The starting design was a nanobody against glycerol-3-phosphate cytidylyltransferase from Sulfitobacter. All structures and binding effects described here were computed, and none was measured. Residues are numbered sequentially along each chain, without an antibody numbering scheme.

Target: MIVTSIPHRVLLTYGVFDDLGPDSTARLRRLSGLGRELIVGCATDALCRRMGRPVTTPYAVRRMRLERTRYVSRVIGQDCWDQLRTDIVNYNVSALALGTVPAGVDLGSLADIVQLLPLPGRVAPYVDTDARLAS

Starting design: EVQLVESGGGLVQAGGSLRLFCAASGFTVSSYSMAWLRQAPGKRREWVALISKSGKLQYADSVKDRFTISRDNAKNTVSLQMNSLKPEDTAIYFCARLSPTIEQLWGQGTQVTVSS

Structure prediction before any mutation:
Amino acid sequence: MIVTSIPHRVLLTYGVFDDLGPDSTARLRRLSGLGRELIVGCATDALCRRMGRPVTTPYAVRRMRLERTRYVSRVIGQDCWDQLRTDIVNYNVSALALGTVPAGVDLGSLADIVQLLPLPGRVAPYVDTDARLAS
Amino acid sequence: EVQLVESGGGLVQAGGSLRLFCAASGFTVSSYSMAWLRQAPGKRREWVALISKSGKLQYADSVKDRFTISRDNAKNTVSLQMNSLKPEDTAIYFCARLSPTIEQLWGQGTQVTVSS
């Protein structure tokens, strides 16, 4: 199979970004190279609570750190997963790079309006338990 | 040149119905995913309904079971049938062509006003 790489207009990724460490920064740098703009949706504190994802850094600070990152063209707030289609259309998004999404989010139904890109994830080397990070 | 033109907006009483039309020129509507969005005063624009190239339909929860998106390939139009209208449906309604590879295309919008 021949895979043709096409420059993307706008990439969208969502995340919590409780800590903007080397792995997260490297991921953002890689994504920023795949298109003209990279938009990051930063999960609000309320969304994190609904997802069962504990955070140590308040949303305002997490968002501000992302806004200061040179790889990121724009930061938006993610209040819910239902906003995904609205964000795709309002920000002219052509590609999504999302990690694990909650059950009930049907990414396959979006393939006609965006290109779905794998988010290169670090496989957790310790299957652990717990990291209740995503789902 | 490619264009989308919305029509059918107007003033209607709560509980009433209205049908919006989106006429496309310069491309074939069945070759793309087509959507309706709306923007109420002072609010961000929000997605309302989508019909995919294959004809699959999706709706925002706030309009599910009241609105129906459809496509007429012979007239090259997309429609939004809006039933059981509420004052909170008051907005400018926009038609959009969506694609993972080419630029999104938008119409100028049509005003829908639902009076109580």
């Amino acid at each position: 199979m021949i895979v043709t790489s096409i420059p993307h207009r706008v990439l969208l990724t969502y995340g919590v970004f409780d800590d903007l460490g080397p792995d997260s920064t490297a991921r953002l740098r890689r994504l920023s190279g795949l298109g003209r703009e990279l938009i990051v949706g930063c999960a609000t504190d309320a969304l994190c609570r609904r997802m069962g994802r504990p955070v140590t850094t308040p949303y305002a600070v997490r968002r501000m750190r992302l806004e200061r990152t040179r790889y990121v063209s724009r930061v938006i707030g993610q209040d819910c997963w239902d906003q995904l289609r609205t964000d795709i259309v309002n920000y002219n998004v052509s590609a999504l790079a999302l990690g694990t999404v909650p059950a009930g989010v049907d990414l396959g139904s979006l393939a006609d309006i965006v290109q779905l890109l794998p988010l290169p994830g670090r496989v957790a080397p310790y299957v652990d338990t717990d990291a209740r990070l995503a789902s | 040149e490619v264009q989308l033109v919305e029509s059918g907006g107007g003033l209607v009483q709560a509980g009433g119905s209205l049908r919006l039309f989106c006429a496309a020129s310069g491309f074939t509507v069945s070759s793309y995913s087509m959507a309706w969005l709306r923007q109420a005063p002072g609010k961000r624009r929000e997605w309302v309904a989508l019909i995919s190239k294959s004809g699959k339909l999706q709706y925002a929860d706030s309009v599910k079971d009241r609105f129906t998106i459809s496509r007429d390939n012979a007239k090259n139009t997309v429609s939004l049938q809006m039933n059981s209208l509420k004052p909170e449906d008051t907005a400018i309604y926009f038609c959009a062509r969506l694609s993972p590879t080419i630029e999104q295309l938008w119409g100028q919008g049509t005003q829908v006003t639902v009076s109580s």

The nanobody sat against the target's D82–Y91 helix and the loop around I113. Its framework covered the helix: L37 and W106 packed on target V89, W47 lay on target R85, R44 formed a salt bridge with target D87, and R45 hydrogen-bonded to target N90. L50 in CDR2 and L98 and P100 in CDR3 gathered around target I113, while I102 and E103 reached target R9.

## Step 1: E103S/Q104P

In CDR3, E103 had a salt bridge with target R9 and a hydrogen bond to N92, while Q104 bonded to the backbone of target I88 and packed on V89 and N92. Replacing both was predicted to be tolerated, and the starting design was kept. S103 only grazed target R9, and P104 rested on target N92. The lost polar contacts apparently contributed little.

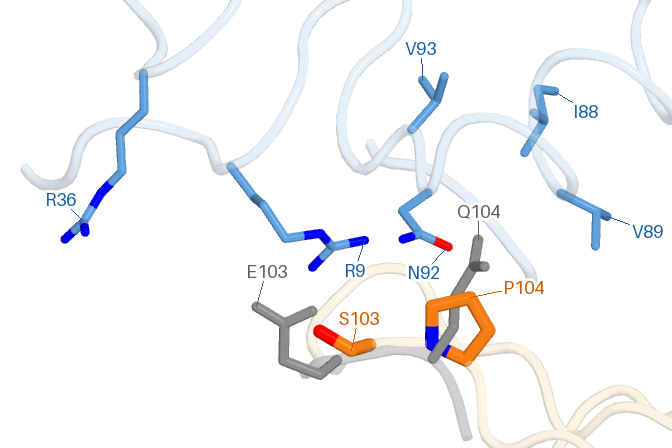
E103S/Q104P near target R9, I88, V89 and N92, with old side chains in gray, new ones in orange and target residues in blue. These views use one predicted model apiece and draw its polar contacts as dashes; the text goes by what most predictions agree on, which may be fewer bonds.

## Step 2: S33Y

S33 in CDR1 had only brushed target D112 and I113. The tyrosine variant was a far poorer predicted binder and was dropped. Y33 packed on both residues and bonded to the backbone of target S109, but L50 lost target I113 and Q104 stopped packing on target V89. The large ring may have pushed its neighbours out of place.

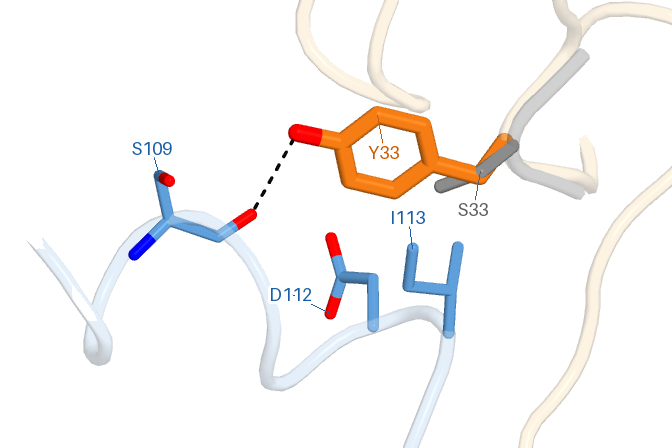
S33Y with target S109, D112 and I113.

## Step 3: S33T/P100Y/T101Q

S33 lay at the edge of target D112 and I113, P100 packed on target D112–V114, and T101 skimmed target R9. This combination outperformed the start in silico and became the best design so far.

T33 hydrogen-bonded to target D112 and packed on I113. Y100 spread over target S94 and D112–Q115, and its backbone bonded to R9 and the backbone of I113. Q101 made no lasting contact. Unlike proline, tyrosine has a backbone NH to donate, which may have helped, though the changes were not separated.

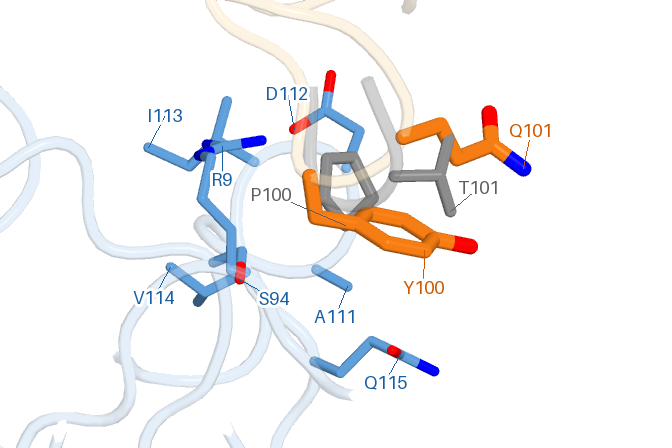
P100Y/T101Q with target R9, S94 and D112–Q115.

## Step 4: T33F/K53N/Y100Q

T33 and CDR2's K53 both touched target D112, and Y100 covered target S94 and D112–Q115. Changing all three was predicted to diminish binding sharply, so none was kept. F33 packed on target D112 and I113 without threonine's hydrogen bond, N53 hardly reached D112, and Q100 bonded to the backbone of target A111 and V114. As in step 2, a ring at position 33 was a plausible culprit.

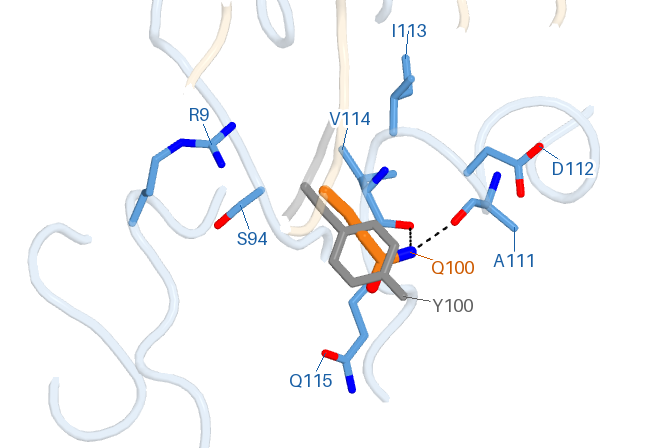
Y100Q with target R9, S94 and A111–Q115.

## Step 5: Q58F/Y100P/Q104P

Q58 in CDR2 hydrogen-bonded to target R85 and S109, Y100 to the backbone of target I113, and Q104 to that of target V89. The variant underperformed the best design so far in silico and was set aside. F58 packed on target G108 and S109, P100 retained only packing on D112–V114, and P104 made faint contact. Losing hydrogen bonds at all three positions could explain the decline.

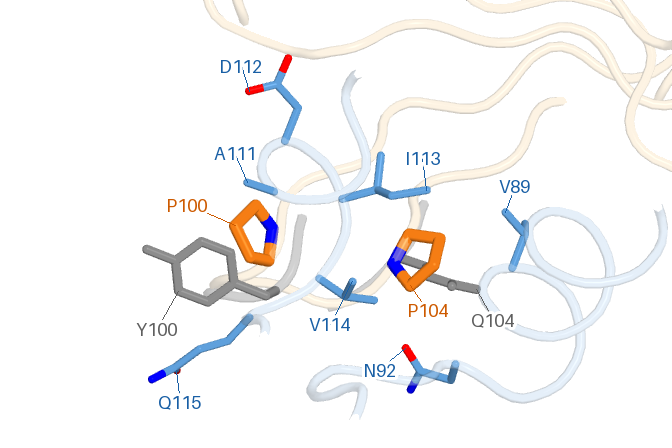
Y100P/Q104P with target V89, N92 and A111–Q115.

## Step 6: L50F/Y100V

By now L50 only grazed target R85, whereas Y100 still lay broadly across target D112–Q115. The result was a better predicted binder, and both changes were carried forward. F50 packed on target R85, V89 and I113, spanning helix and loop. V100 packed on target I113 and V114 and kept the backbone bond to R9. The phenyl ring probably filled space that leucine left open, although this step alone could not assign credit.

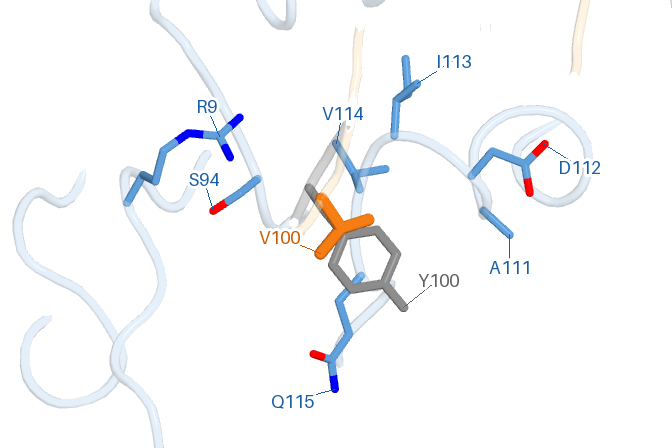
Y100V with target R9, S94 and A111–Q115.

## Step 7: I102E

I102 met target R9 through a backbone hydrogen bond. Glutamate there was predicted to be neutral and was not adopted. E102 formed no persistent contact, even with the oppositely charged target R9, suggesting that this position mattered little.

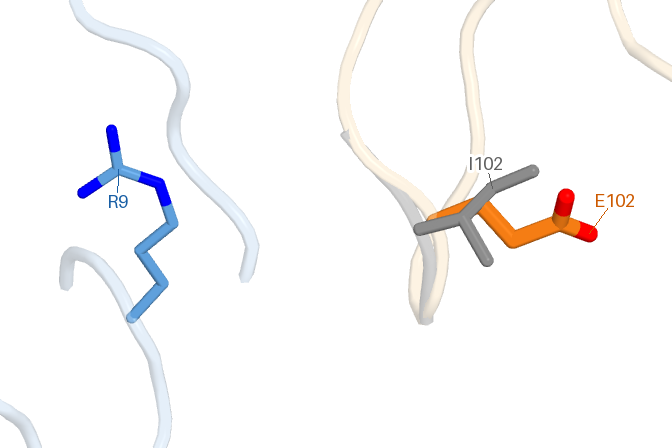
I102E with target R9.

## Step 8: T33S

T33 packed on target I113. Returning to serine was predicted to be damaging, so threonine stayed. S33 hydrogen-bonded to target D112 but no longer packed on I113. Elsewhere, F50 lost target V89, and K53 and K56 lost salt bridges to target D112 and D106. Threonine's extra methyl group seemed to supply useful nonpolar contact without the bulk of a ring.

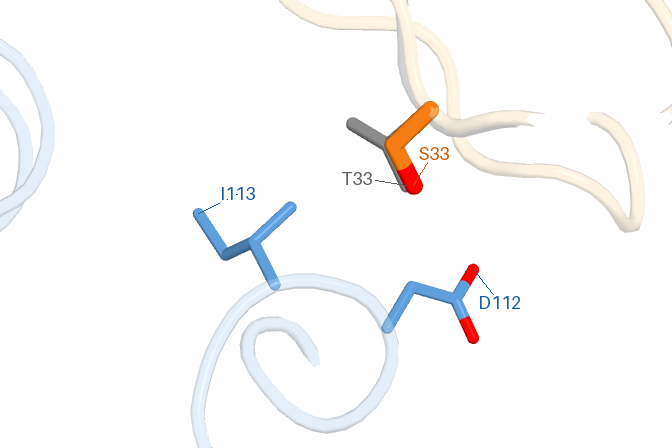
T33S with target D112 and I113.

## Step 9: F50Q/S99N/V100L

F50 bridged target R85, V89 and I113, the backbones of S99 and V100 bonded to target R9, and V100 packed on target I113 and V114. The triple change underperformed badly in silico and was discarded. Q50 and N99 scarcely touched the target, while L100 packed on target I113–Q115 and made a backbone bond with D112. Trading the ring at position 50 for a polar side chain was the likeliest cost.

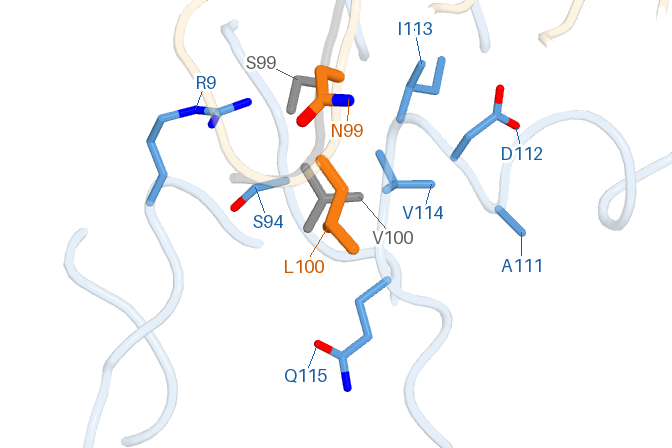
S99N/V100L with target R9, S94 and A111–Q115.

## Step 10: K56H

K56 in CDR2 formed a salt bridge with target D106 and packed on S109. Histidine left predicted binding about unchanged, and lysine was retained. H56 was only loosely in touch with either residue, but Q58 gained a hydrogen bond to target D106. The salt bridge appeared dispensable, perhaps because Q58 compensated.

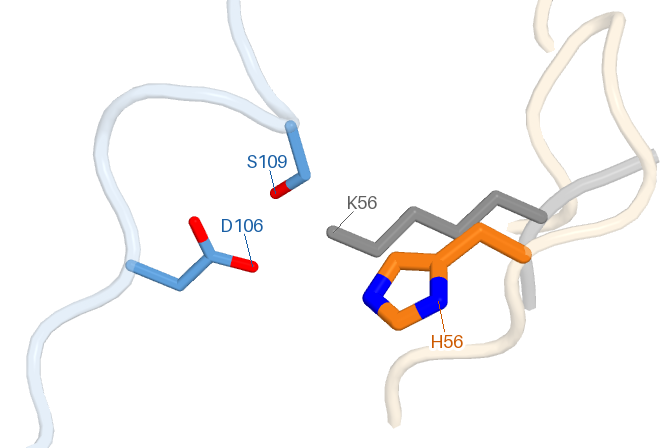
K56H with target D106 and S109.

## Step 11: S52K/Q58K/E103K

S52 in CDR2 brushed target D112, Q58 hydrogen-bonded to target R85 and S109, and E103 to target N92. The three lysines were predicted to be very damaging and went no further. K52 formed a salt bridge with target D112, but K53 lost its own. K58 sat close to the positive target R85, and K103 barely reached R9 and N92. Charge repulsion and competition for D112 may both have hurt.

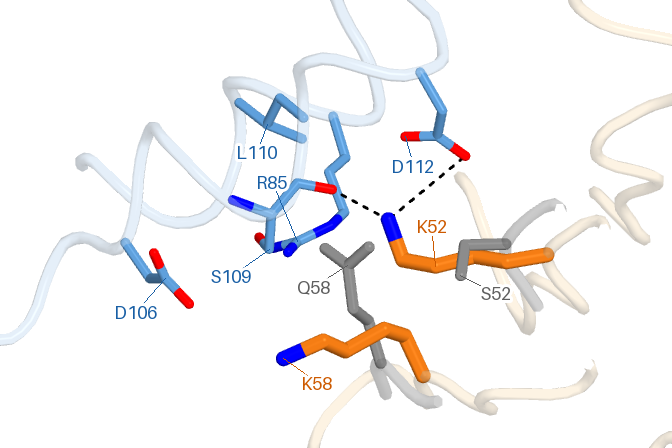
S52K/Q58K with target R85, D106, S109 and D112.

## Step 12: K56L/L98F/V100N

K56 paired with target D106, L98 packed on target V89 and I113, and V100 on target I113 and V114. This set gave a much poorer predicted binder and was rejected. L56 had no stable contact, F98 kept leucine's partners, and N100 exchanged packing on target I113 for hydrogen bonds along the loop. Framework R44 and W47 lost their bonds to target D87 and T86, hinting that the larger F98 had disturbed the fit on the helix.

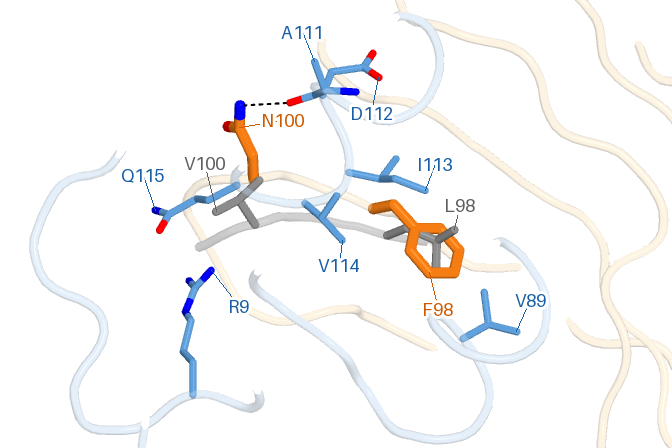
L98F/V100N with target R9, V89 and A111–Q115.

## Step 13: L98F/S99Q/E103D

L98 lay on target V89 and I113, S99's backbone bonded to target R9, and E103 bonded to target N92. Together the changes were predicted to diminish binding, and they were not kept. D103 gained a salt bridge with target R9, and Q99 only skimmed target D112. F98 again found no new partners, while F50 lost target V89, possibly through crowding between the rings.

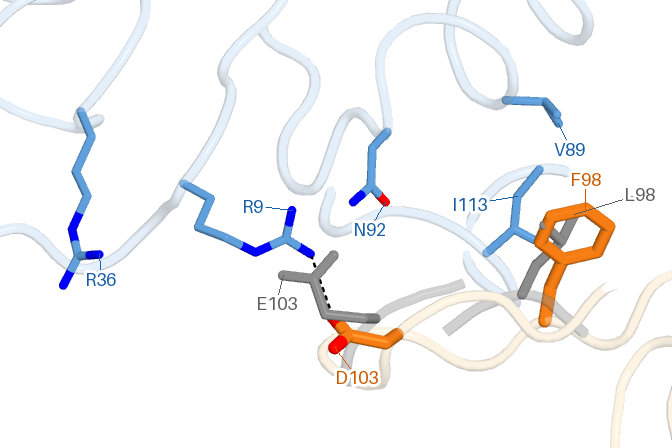
L98F/E103D with target R9, V89, N92 and I113.

## Step 14: K56Y/S99R/I102N

K56 contacted target D106 and S109, and the backbones of S99 and I102 bonded to target R9. The variant performed about as well in silico as the best design so far, which stayed in place. Y56 held no steady contact, R99 grazed target D112 and I113, and N102 settled on target N92 and S94. Gains and losses may have cancelled.

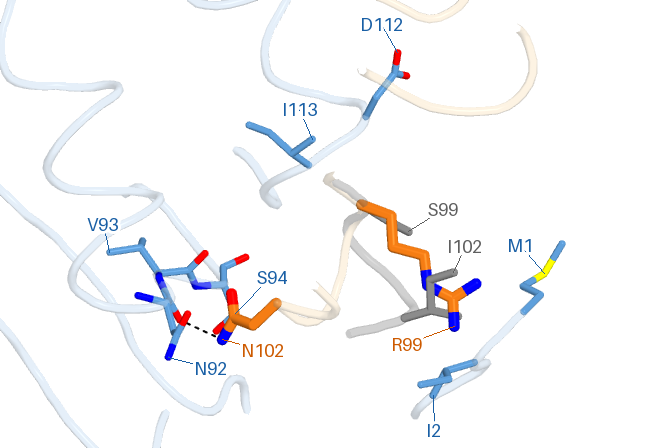
S99R/I102N with target N92, S94, D112 and I113, the old binder laid onto the new pose.

## Step 15: F50Y/Q104N

F50 packed on target R85, V89 and I113, and Q104 bonded to the backbone of target V89. The pair was predicted to be tolerated but was not taken forward. Y50 still packed on target R85 and I113 and added hydrogen bonds to R85 and the backbone of S109. N104 preserved the bond to target V89. Keeping a ring at position 50 seemed to be enough, with no net reward for the hydroxyl.

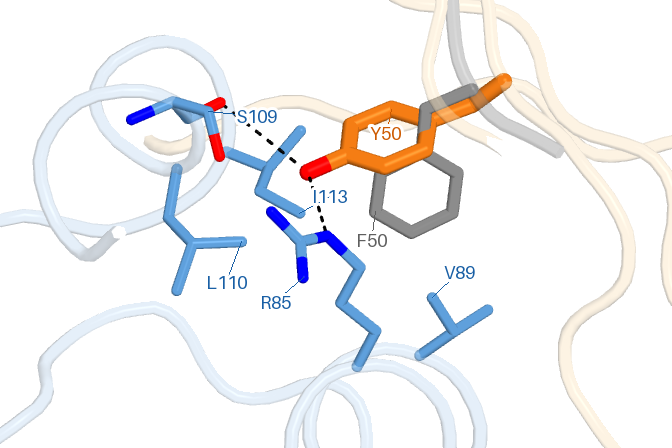
F50Y with target R85, V89, S109 and I113.

## Step 16: S99R

S99 contacted target R9 through its backbone. Arginine, this time on its own, was predicted to boost binding, giving a new best design so far. R99 only brushed target D112 and I113, so its direct contacts did not explain the gain. Elsewhere, Q58 exchanged its hydrogen bond to target R85 for packing and bonded to target D106, while F50 lost target V89. A small shift in pose, or longer-range attraction to target D112, may have contributed.

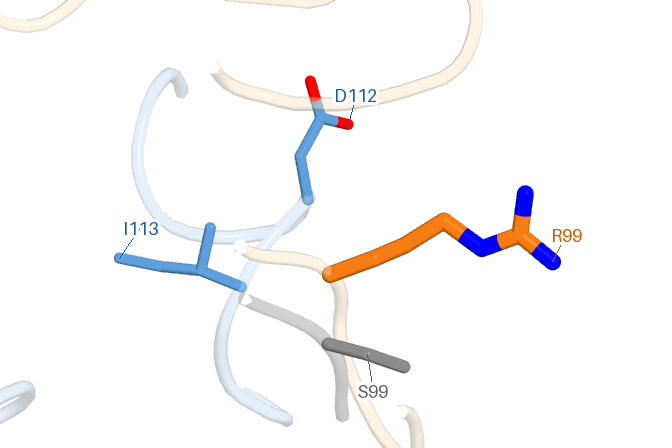
S99R with target D112 and I113.

## Step 17: F50L/L98F

F50 packed on target R85 and I113, and L98 on target V89 and I113. Swapping the two side chains produced a far poorer predicted binder, and the swap was discarded. L50 had no sustained contact, F98 touched only target V89, and W47 came away from target D82. With neither position covering target I113, a ring at 98 evidently could not stand in for one at 50.

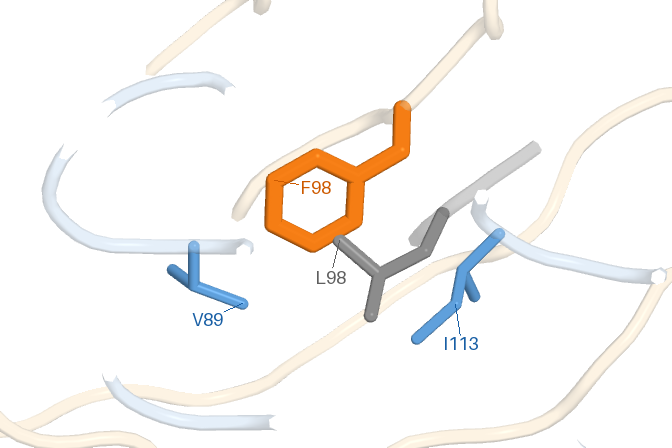
L98F with target V89 and I113.

## The final design

The best design overall came from step 16. It carried S33T/L50F/S99R/P100V/T101Q and was a far better predicted binder than the start, with a confidently modelled interface.

Final design: EVQLVESGGGLVQAGGSLRLFCAASGFTVSSYTMAWLRQAPGKRREWVAFISKSGKLQYADSVKDRFTISRDNAKNTVSLQMNSLKPEDTAIYFCARLRVQIEQLWGQGTQVTVSS

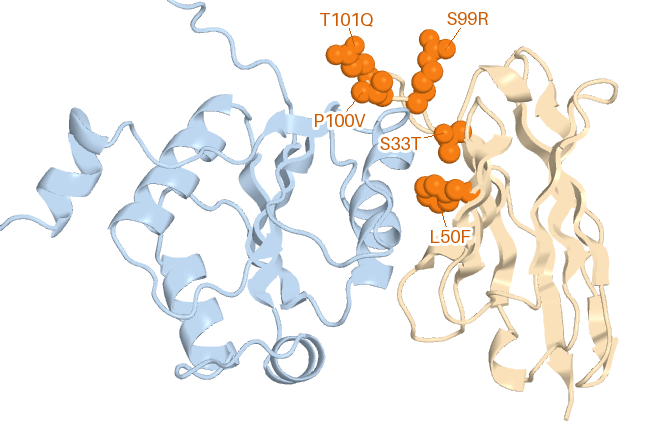
The final complex, with the target in pale blue, the binder in pale orange and side chains that differ from the start as orange spheres.

## What this target wants

The predictions favored close nonpolar packing around target I113 and V89. On the binder, that meant a small, branched threonine at 33, an aromatic ring at 50, leucine at 98, and valine at 100 with its backbone free to bond to the target loop. Arginine was favored at 99, for unclear reasons. Framework L37, R44, R45, W47 and W106 held the target helix in the final model, but were never varied.

The predictions disfavored both an aromatic ring and serine at 33. Designs also fared worse when they lost the ring at 50, put phenylalanine at 98, placed glutamine or asparagine at 100, or replaced Q58, including with a lysine beside target R85, although these changes were only tested in combinations. Positions 56 and 102–104 accepted several substitutions, and extra hydrogen bonds or salt bridges did not reliably improve predicted binding.